# Reshaping a nanobody against a RimI-like acetylase

The target was a ribosomal protein S18 acetylase RimI-like enzyme from Nocardioidaceae.

Target sequence: MTSTDLPDRRTSGPTPRGLRIRGATRADRTELAGLLRGLSLESSYRRFQTGLGPEPPPAVLDALLPEGLRGAAVLAYVGSALVGHGLWVRAGATPVAEIGLIVADDHQGRGIGTALARGLMADLGAHGVERVEVFASVTNEPVIRMVRRQAPDAVAEPDGATVTYSFAIPVLARAVRPVA

Starting nanobody: QVQLVESGGGLVQAGGSLRLSCAASGRTSSIYAMGWFRQAQGKEREFVATINLRDGSTYYTNSVKGRFTISRDDATNTVYLQMNSLKPEDTAIYYCAASRARGLIARVLEDGYNYWGQGTQVTVSS

This is the structural model for those sequences.
């Protein structure tokens, strides 16, 4: 999971009016490509550990829109604008999932990453996931702060310039959001 | 410190099959995943398939799904790409690659791979 919220006492603002979170499908592929092209190099690096080039590779777009029981994605909109993407992918046939988040640079610091994460946690619980893993650069302070705040019992496994956080999903996640 | 050697490329008629092999040697304990990429003449190298060496999960680019299978023989540190129902558009140099990265997104990106083989040519004639 990566949050693109940057540390700055001036970047925290109110959650936008009209923020909507919905499930993603493969029909959203073209719009998702637009969101990725609009990311700054810093935001792209924090999410992917590299830039994506002038066109996001097709394999990246497909991996960000998983199908079936292996994972799911959610999208965040403000009005008609796609401003965020959240993903979970199950690790094989285990109760463990990897999570990642993207928020458009000009919408960071407004709680959108947190909203995406909450949507993912409800869906994860409904699909029998028990633990999540978040992979991040050790310099990704917004993700590190979010993990400390939201999952204080997370186990950190550093590996050079990166760290993996592992934590149990809340037992109440399955009861909090029984979506349609 | 990881060396990868591909084999199994060649010329095959459309509808045929080939099996590529990639033998890994050296300090392989640091490798979490292996994958295959391909580069057709005049095109950029593209992702084909990857396998997570910890949990055995696989992922394929859409154009090969259902036709190609990636697998691993733990006893020999060898990864295979079984290619069935081959089409002329599968013609390319196929590269084996190995990654220290655990996550799926890193494993579908060229830059998520730390070690590369020399490539093996696959040519599919009509």
């Amino acid at each position: 999971m990566t949050s693109t919220d940057l540390p700055d006492r001036r970047t925290s603002g109110p959650t936008p009016r009209g923020l909507r979170i919905r499930g993603a499908t493969r029909a959203d592929r073209t719009e998702l490509a637009g969101l990725l092209r609009g990311l700054s190099l810093e935001s792209s690096y924090r999410r992917f550990q590299t830039g994506l080039g002038p066109e996001p590779p097709p394999a990246v777009l497909d991996a960000l829109l998983p199908e079936g029981l292996r994972g799911a994605a959610v999208l965040a909109y403000v009005g008609s604008a796609l401003v965020g993407h959240g993903l979970w992918v199950r690790a094989g046939a285990t109760p463990v999932a990897e999570i990642g988040l993207i928020v458009a640079d000009d919408h960071q610091g407004r709680g959108i990453g947190t909203a995406l994460a909450r949507g993912l946690m409800a869906d994860l619980g409904a699909h029998g996931v028990e633990r999540v893993e978040v992979f991040a650069s050790v310099t990704n302070e917004p993700v590190i702060r979010m993990v400390r705040r939201q999952a204080p019992d997370a186990v950190a496994e550093p590996d050079g310039a990166t760290v993996t956080y592992s934590f149990a999903i809340p037992v109440l996640a399955r009861a909090v959001r029984p979506v349609a | 410190q990881v060396q990868l050697v591909e084999s199994g490329g060649g010329l095959v008629q459309a509808g045929g099959s080939l099996r590529l092999s990639c033998a890994a040697s050296g300090r392989t304990s640091s490798i979490y995943a292996m994958g295959w990429f391909r580069q057709a003449q005049g095109k950029e190298r593209e992702f084909v398939a990857t396998i997570n060496l910890r949990d055995g999960s696989t992922y394929y680019t859409n154009s090969v799904k259902g036709r190609f299978t990636i697998s691993r023989d733990d006893a020999t540190n060898t990864v295979y790409l079984q290619m069935n129902s081959l089409k002329p558009e599968d013609t390319a140099i196929y590269y084996c690659a190995a990654s220290r990265a655990r996550g799926l997104i890193a494993r579908v990106l060229e830059d998520g791979y730390n070690y590369w083989g020399q490539g093996t040519q696959v040519t599919v004639s009509s």

The site combined a largely nonpolar helical patch (target Phe48, Ala59, Val60, Ala63 and Leu64), a loop around Thr50, and strands bearing Val89, Phe135 and the acidic Glu98, Glu133 and Glu157. At the start, the binder's CDR3 covered the patch with Leu104, Ile105, Val108 and Leu109, while its Arg102 formed a salt bridge with target Glu133.

Every structure and binding effect here was computed, not measured. Residues are numbered sequentially along each chain rather than by an antibody scheme. Each variant was compared with the best design up to that point, called the parent sequence.

## Variant 1

Changing serine 57 to tyrosine and isoleucine 105 to serine made the nanobody far less likely to bind, by the model. Binder Ser57 had only grazed target Gly92, whereas Ile105 had rested against Phe48, Ala63 and Leu64. The variant could not be placed reliably. A small polar serine would plausibly leave that greasy surface uncovered, though the two changes were not separated.

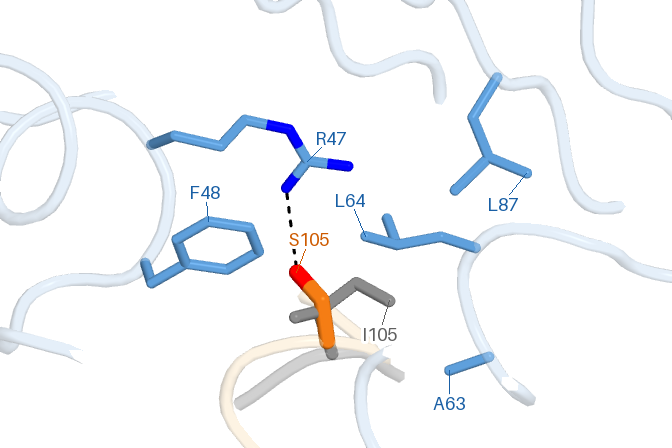
Isoleucine 105 to serine, with the old side chain in gray, the new in orange, and target residues including Phe48, Ala63 and Leu64 in blue. Here and below, any dashes link polar atoms that lie close in one sampled model; the text counts only contacts that most of the models share.

## Variant 2

With valine 108 changed to tryptophan, the model rated binding far less likely. This CDR3 valine had sat on target Ala59 and Val60, and no dependable complex emerged with tryptophan. The indole was probably too large for such a close approach to the helix.

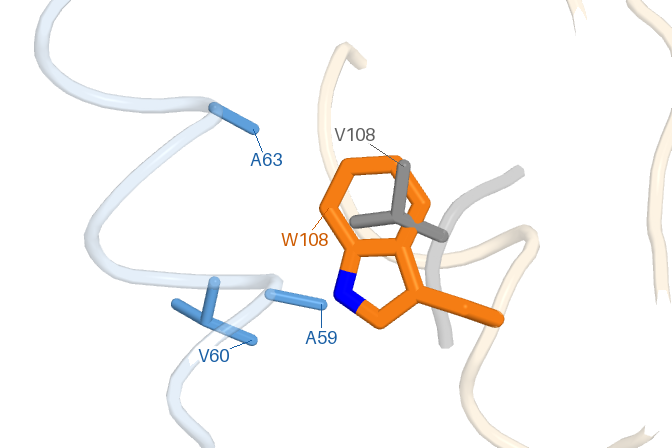
Valine 108 to tryptophan, beside target Ala59, Val60 and Ala63.

## Variant 3

Leucine 109 to alanine gave a design far more likely to bind, by the model, and it became the parent sequence. The leucine had contacted target Leu52, Pro57 and Val60, while alanine merely brushed Leu52 and Val60. Binder Asp111 gained a backbone hydrogen bond to target Thr50, and binder Leu104 left target Ala63. The smaller side chain may have let CDR3 settle against the Thr50 loop.

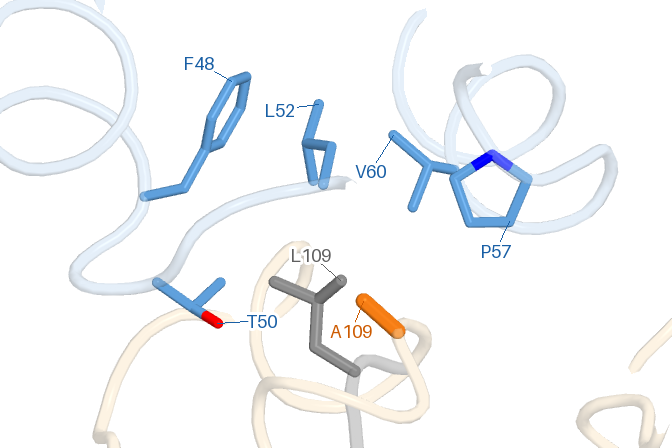
Leucine 109 to alanine, near target Thr50, Leu52, Pro57 and Val60.

## Variant 4

Leucine 104 to isoleucine was paired with glycine 112 to histidine, and predicted binding became far less likely. Binder Ile104 kept the contact with target Val89 and added packing and a backbone hydrogen bond to Glu98. Where glycine had hardly reached target Thr50, His112 lay against Phe48, Gln49 and Thr50 and bonded to the backbone of the first two.

Binder Asp111, however, traded its hydrogen bond to Thr50 for simple packing. That loss may have mattered, but the contacts do not readily explain so large a drop.

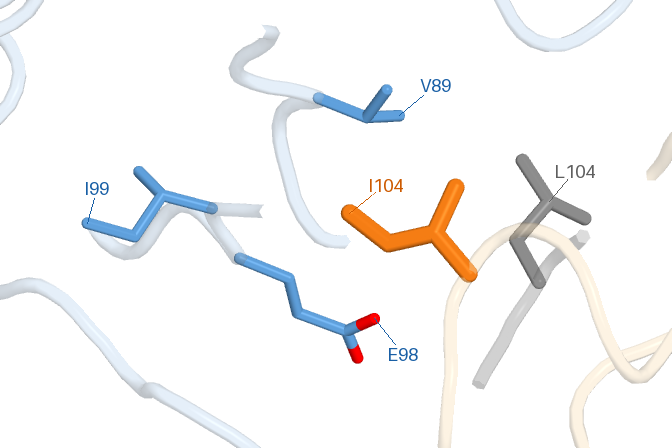
Leucine 104 to isoleucine, with target Val89, Glu98 and Ile99.

## Variant 5

Arginine 102 to phenylalanine plus valine 108 to isoleucine left the design less likely to bind, by the model. Binder Phe102 stayed on target Phe135 but lacked the arginine's hydrogen bond to Thr164. Ile108 met target Ala59 and Val60 as valine had, and binder Gly112 gained a backbone bond to target Thr50. Either the loss of positive charge near acidic strands or the extra bulk at 108 could have been responsible.

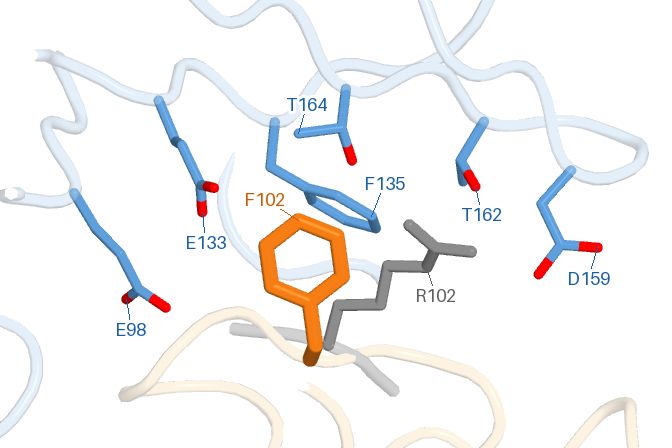
Arginine 102 to phenylalanine, among target Glu133, Phe135, Asp159 and Thr164.

## Variant 6

After glycine 103 was changed to valine and leucine 104 to isoleucine, the model judged binding less likely. Binder Gly103 had only skimmed target Glu98, while valine reached Gln49 and Phe135. Ile104 again held target Val89 and added Glu98. The extra contacts do not account for the result, although two adjacent beta-branched residues might have strained the loop.

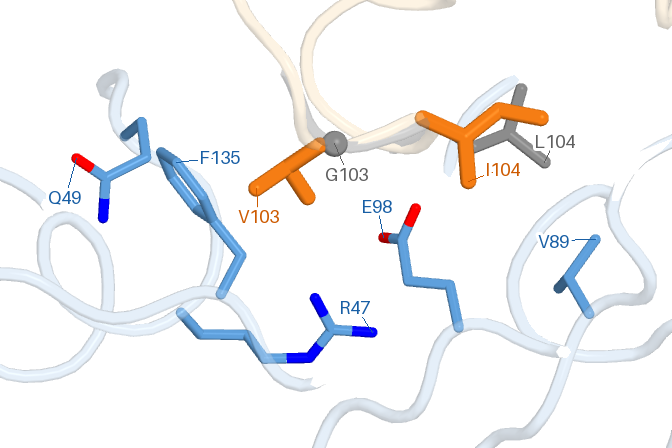
Glycine 103 to valine and leucine 104 to isoleucine, near target Gln49, Val89, Glu98 and Phe135.

## Variant 7

This variant combined tyrosine 59 to arginine, isoleucine 105 to proline and valine 108 to leucine. It was far less likely to bind, by the model, and had no trustworthy docked arrangement. In the parent sequence, binder Tyr59 had touched target Ala63, Val108 had covered Ala59 and Val60, and Ile105 had nestled among Phe48, Val60, Ala63, Leu64 and Leu87. Proline, which restricts the backbone and offers less nonpolar bulk, was a natural suspect, but any of the three could have contributed.

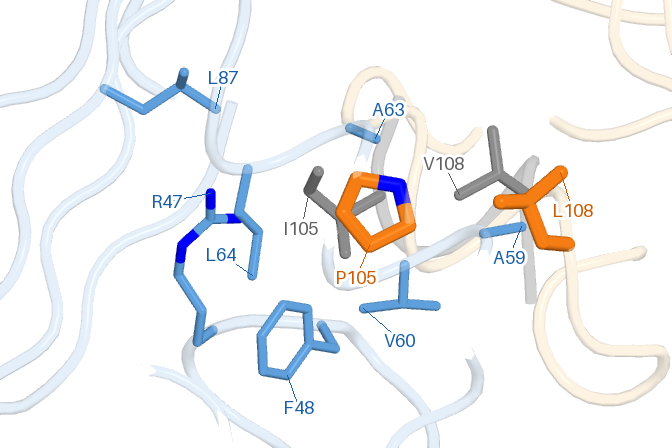
Isoleucine 105 to proline and valine 108 to leucine, facing target Phe48, Ala59, Val60, Ala63 and Leu64.

## Variant 8

Threonine 58 to valine together with aspartate 111 to serine made binding more likely in the model, and both changes were carried forward. In CDR2, Val58 lost the backbone hydrogen bond to target Arg70. In CDR3, Ser111 kept its backbone bond to target Thr50, added a second bond to that residue and reached the backbone of Gly51. Binder Leu104 also gained a backbone bond to target Glu98. A small hydroxyl suiting the target loop seemed the likelier cause, though neither change was tested alone.

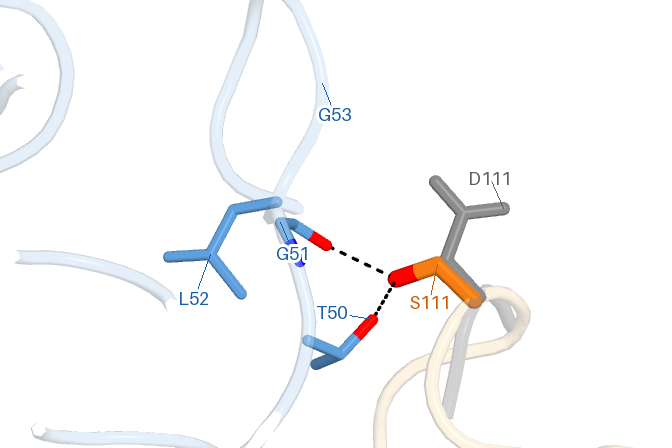
Aspartate 111 to serine, alongside target Thr50, Gly51 and Leu52.

## Variant 9

With isoleucine 105 changed to tyrosine and glycine 112 to histidine, the nanobody was predicted to be far less likely to bind. No convincing complex remained to inspect. Binder Gly112 had made little contact, while Ile105 had filled the pocket around target Phe48, Leu64 and Leu87, where a long, polar-tipped ring probably fitted poorly.

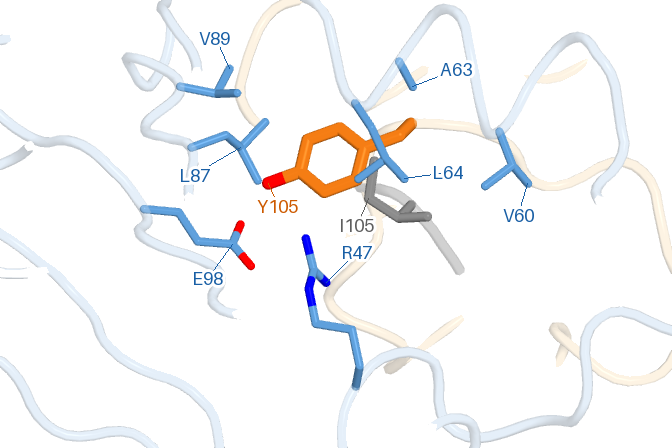
Isoleucine 105 to tyrosine, with target Val60, Ala63, Leu64 and Leu87.

## Variant 10

Alanine 109 to leucine with glycine 112 to histidine left the design about as likely to bind as before, by the model, so the parent sequence stayed. Both positions went from glancing to real contact: Leu109 met target Phe48 and Val60, and His112 touched Gln49 and bonded to the Phe48 backbone.

The binder shifted, gaining hydrogen bonds to target Arg70 and Asp62. Its Arg102 exchanged target Phe135 and Thr164 for a salt bridge with Glu133, and its Ile105 lost target Val60. Gains and losses apparently cancelled.

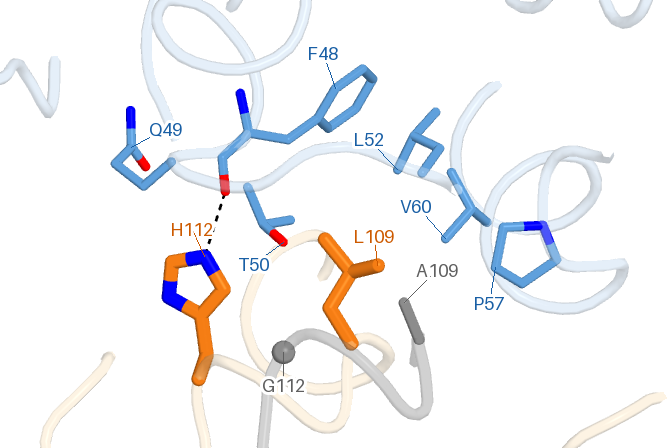
Alanine 109 to leucine and glycine 112 to histidine, near target Phe48, Gln49 and Val60.

## Variant 11

On its own, leucine 104 to isoleucine lowered the modelled likelihood of binding. The binder residue still rested on target Val89 but lost its backbone hydrogen bond to Glu98. Since isoleucine had made that bond in other unfavorable variants, branching next to the backbone may have been the more general problem.

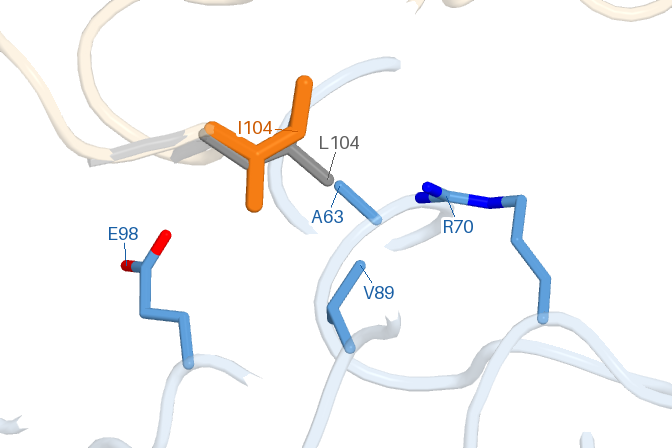
Leucine 104 to isoleucine, among target Ala63, Arg70, Val89 and Glu98.

## Variant 12

Serine 111 to glycine and glycine 112 to histidine produced a variant far less likely to bind, by the model. Binder Gly111 gave up the serine's hydrogen bonds to target Thr50 and Gly51, and His112 lay on target Phe135. As the binder moved, it picked up links to target Asp62, Phe135 and Glu157, while its Arg102 lost Thr164 and its Ile105 lost Val60. Nothing appeared to replace the grip on the Thr50 loop.

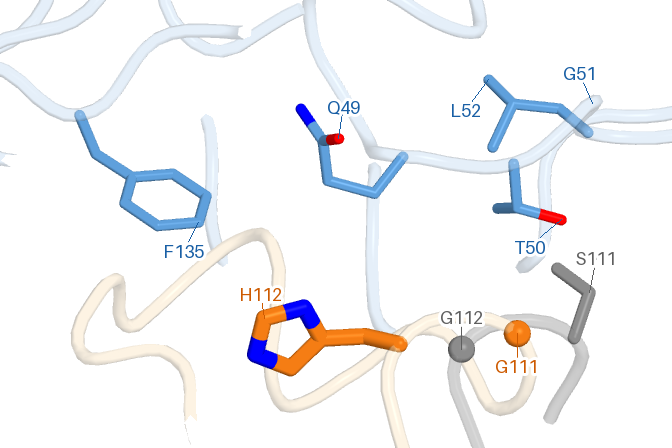
Serine 111 to glycine and glycine 112 to histidine, with target Thr50, Gly51 and Phe135.

## Variant 13

When leucine 104 to isoleucine was joined by alanine 109 to leucine, the model found binding far less likely. Binder Ile104 preserved the contacts with target Val89 and Glu98, and Leu109 pressed on Val60. Binder Ser111, however, lost its backbone bond to target Thr50 and its bond to Gly51. The drop exceeded that of variant 11, suggesting that leucine at 109 interfered with the serine's hold.

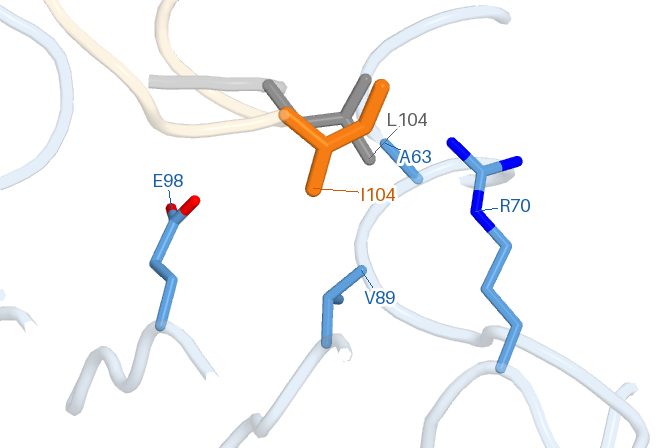
Leucine 104 to isoleucine, shown with target Ala63, Arg70, Val89 and Glu98.

## Variant 14

Alanine 109 to leucine, serine 111 to glycine and glycine 112 to histidine were made together. The result was more likely to bind, by the model, and became the parent sequence. The serine's hydrogen bonds disappeared, but binder Leu109 now spanned target Phe48, Thr50, Leu52 and Val60, while His112 bonded to the Phe48 backbone and lay along Gln49 and Thr50.

In the shifted complex, binder Asn62 bonded to target Asp62, binder Arg102 left Phe135 and Thr164 for a salt bridge with Glu157, and binder Ile105 lost Val60. Without the glycine this set had been neutral (variant 10), and without the leucine strongly unfavorable (variant 12). Glycine's flexibility perhaps let both larger side chains seat at once.

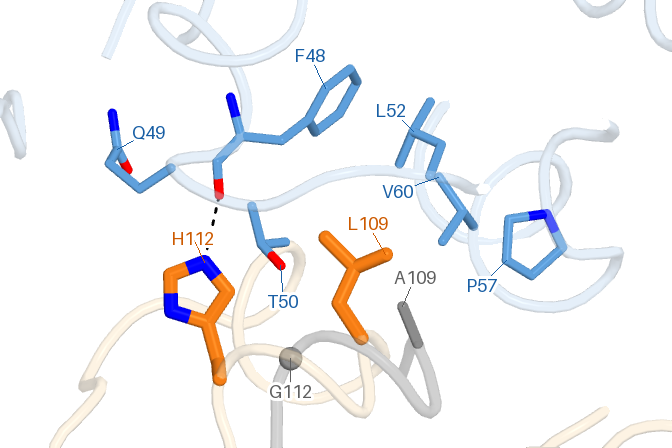
Alanine 109 to leucine and glycine 112 to histidine, beside target Phe48, Gln49, Thr50, Leu52 and Val60.

## Variant 15

Isoleucine 105 to tyrosine, this time alone, made predicted binding far less likely. The isoleucine had occupied the pocket formed by target Phe48, Ala63, Leu64 and Leu87, whereas tyrosine lay against Arg47 and Glu98. The binder shifted, its Tyr59 losing target Arg70 and its His112 losing Gln49. A new salt bridge from binder Arg54 to target Glu133 apparently could not make up for the vacated pocket.

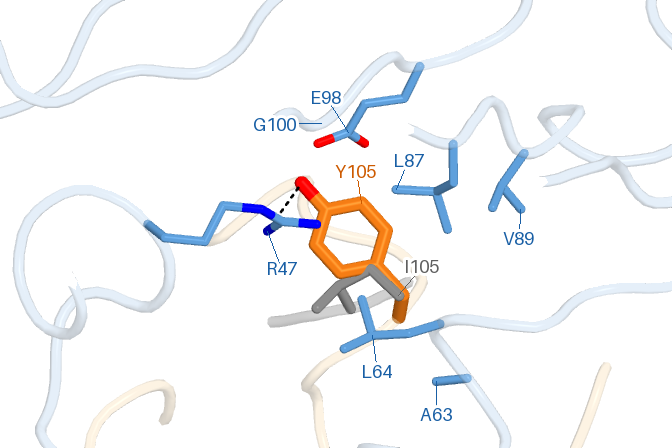
Isoleucine 105 to tyrosine, among target Arg47, Ala63, Leu64, Leu87 and Glu98.

## Variant 16

Changing tyrosine 32 to leucine and aspartate 55 to glutamate made the design more likely to bind, by the model, and both changes were kept. Position 32, in CDR1, had no lasting target contact either way. In CDR2, Asp55 had scarcely reached target Ala91 and Gly92, while Glu55 rested on Ala91 and bonded to the Gly92 backbone.

Binder Leu104 and Val108 also gained target Ala63, and binder Ile105 gained a backbone bond to Glu98, although binder Tyr59 lost Arg70. Glutamate's extra methylene plausibly supplied the reach, but an indirect effect of Leu32 could not be excluded.

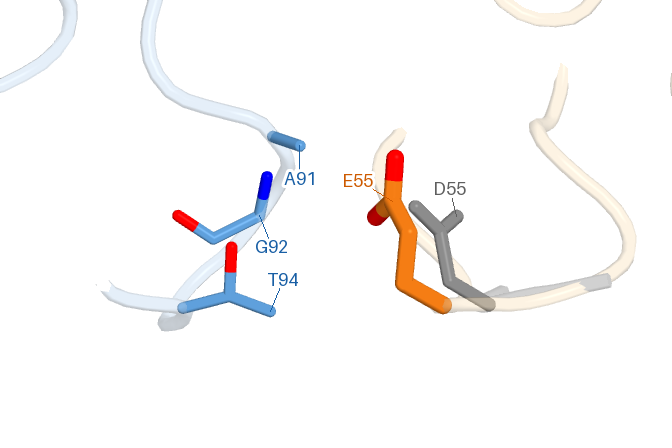
Aspartate 55 to glutamate, next to target Ala91, Gly92 and Thr94.

## What the target wanted

Variant 16 was the best design overall, with a confidently predicted interface, and was far more likely to bind than the start, by the model. It carried Leu32, Glu55, Val58, Gly111 and His112, with position 109 back at leucine.

Final sequence: QVQLVESGGGLVQAGGSLRLSCAASGRTSSILAMGWFRQAQGKEREFVATINLREGSVYYTNSVKGRFTISRDDATNTVYLQMNSLKPEDTAIYYCAASRARGLIARVLEGHYNYWGQGTQVTVSS

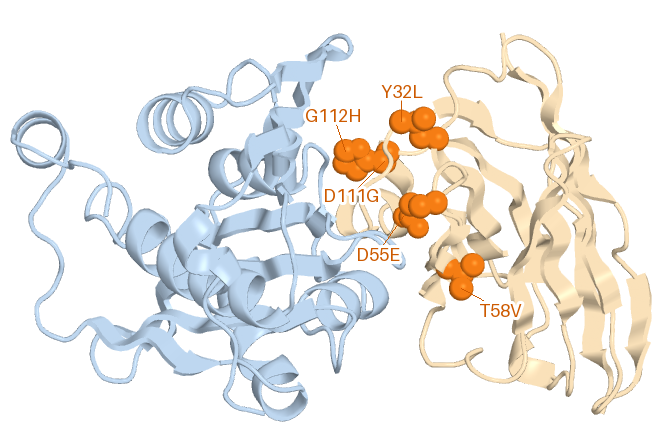
The whole final complex, with the target in pale blue, the binder in pale orange, and side chains that differ from the start as orange spheres.

The predictions favored a closely fitted aliphatic core in CDR3: Ile105 in the pocket of target Phe48, Ala63, Leu64 and Leu87, compact Val108 against Ala59 and Val60, and Leu104 on Val89. The backbone at 104 and 105 bonded to target Glu98.

They also favored a hold on the target's Phe48 to Leu52 stretch. Binder Ala109 with Ser111 provided one, and Leu109 with Gly111 and His112 a better one, but partial mixtures brought no gain. Around this core, the preferred design placed positive Arg102 by target Glu133 and Glu157, and Glu55 at Ala91 and Gly92. Binder Phe47, Tyr59 and Asn62 met target Ala59, Ala63 and Asp62, respectively.

The clearest things to avoid, by the model, were tyrosine at 105, tryptophan at 108 and isoleucine at 104. Serine or proline at 105, leucine or isoleucine at 108, phenylalanine at 102 and valine at 103 also fared poorly, though only ever alongside other changes.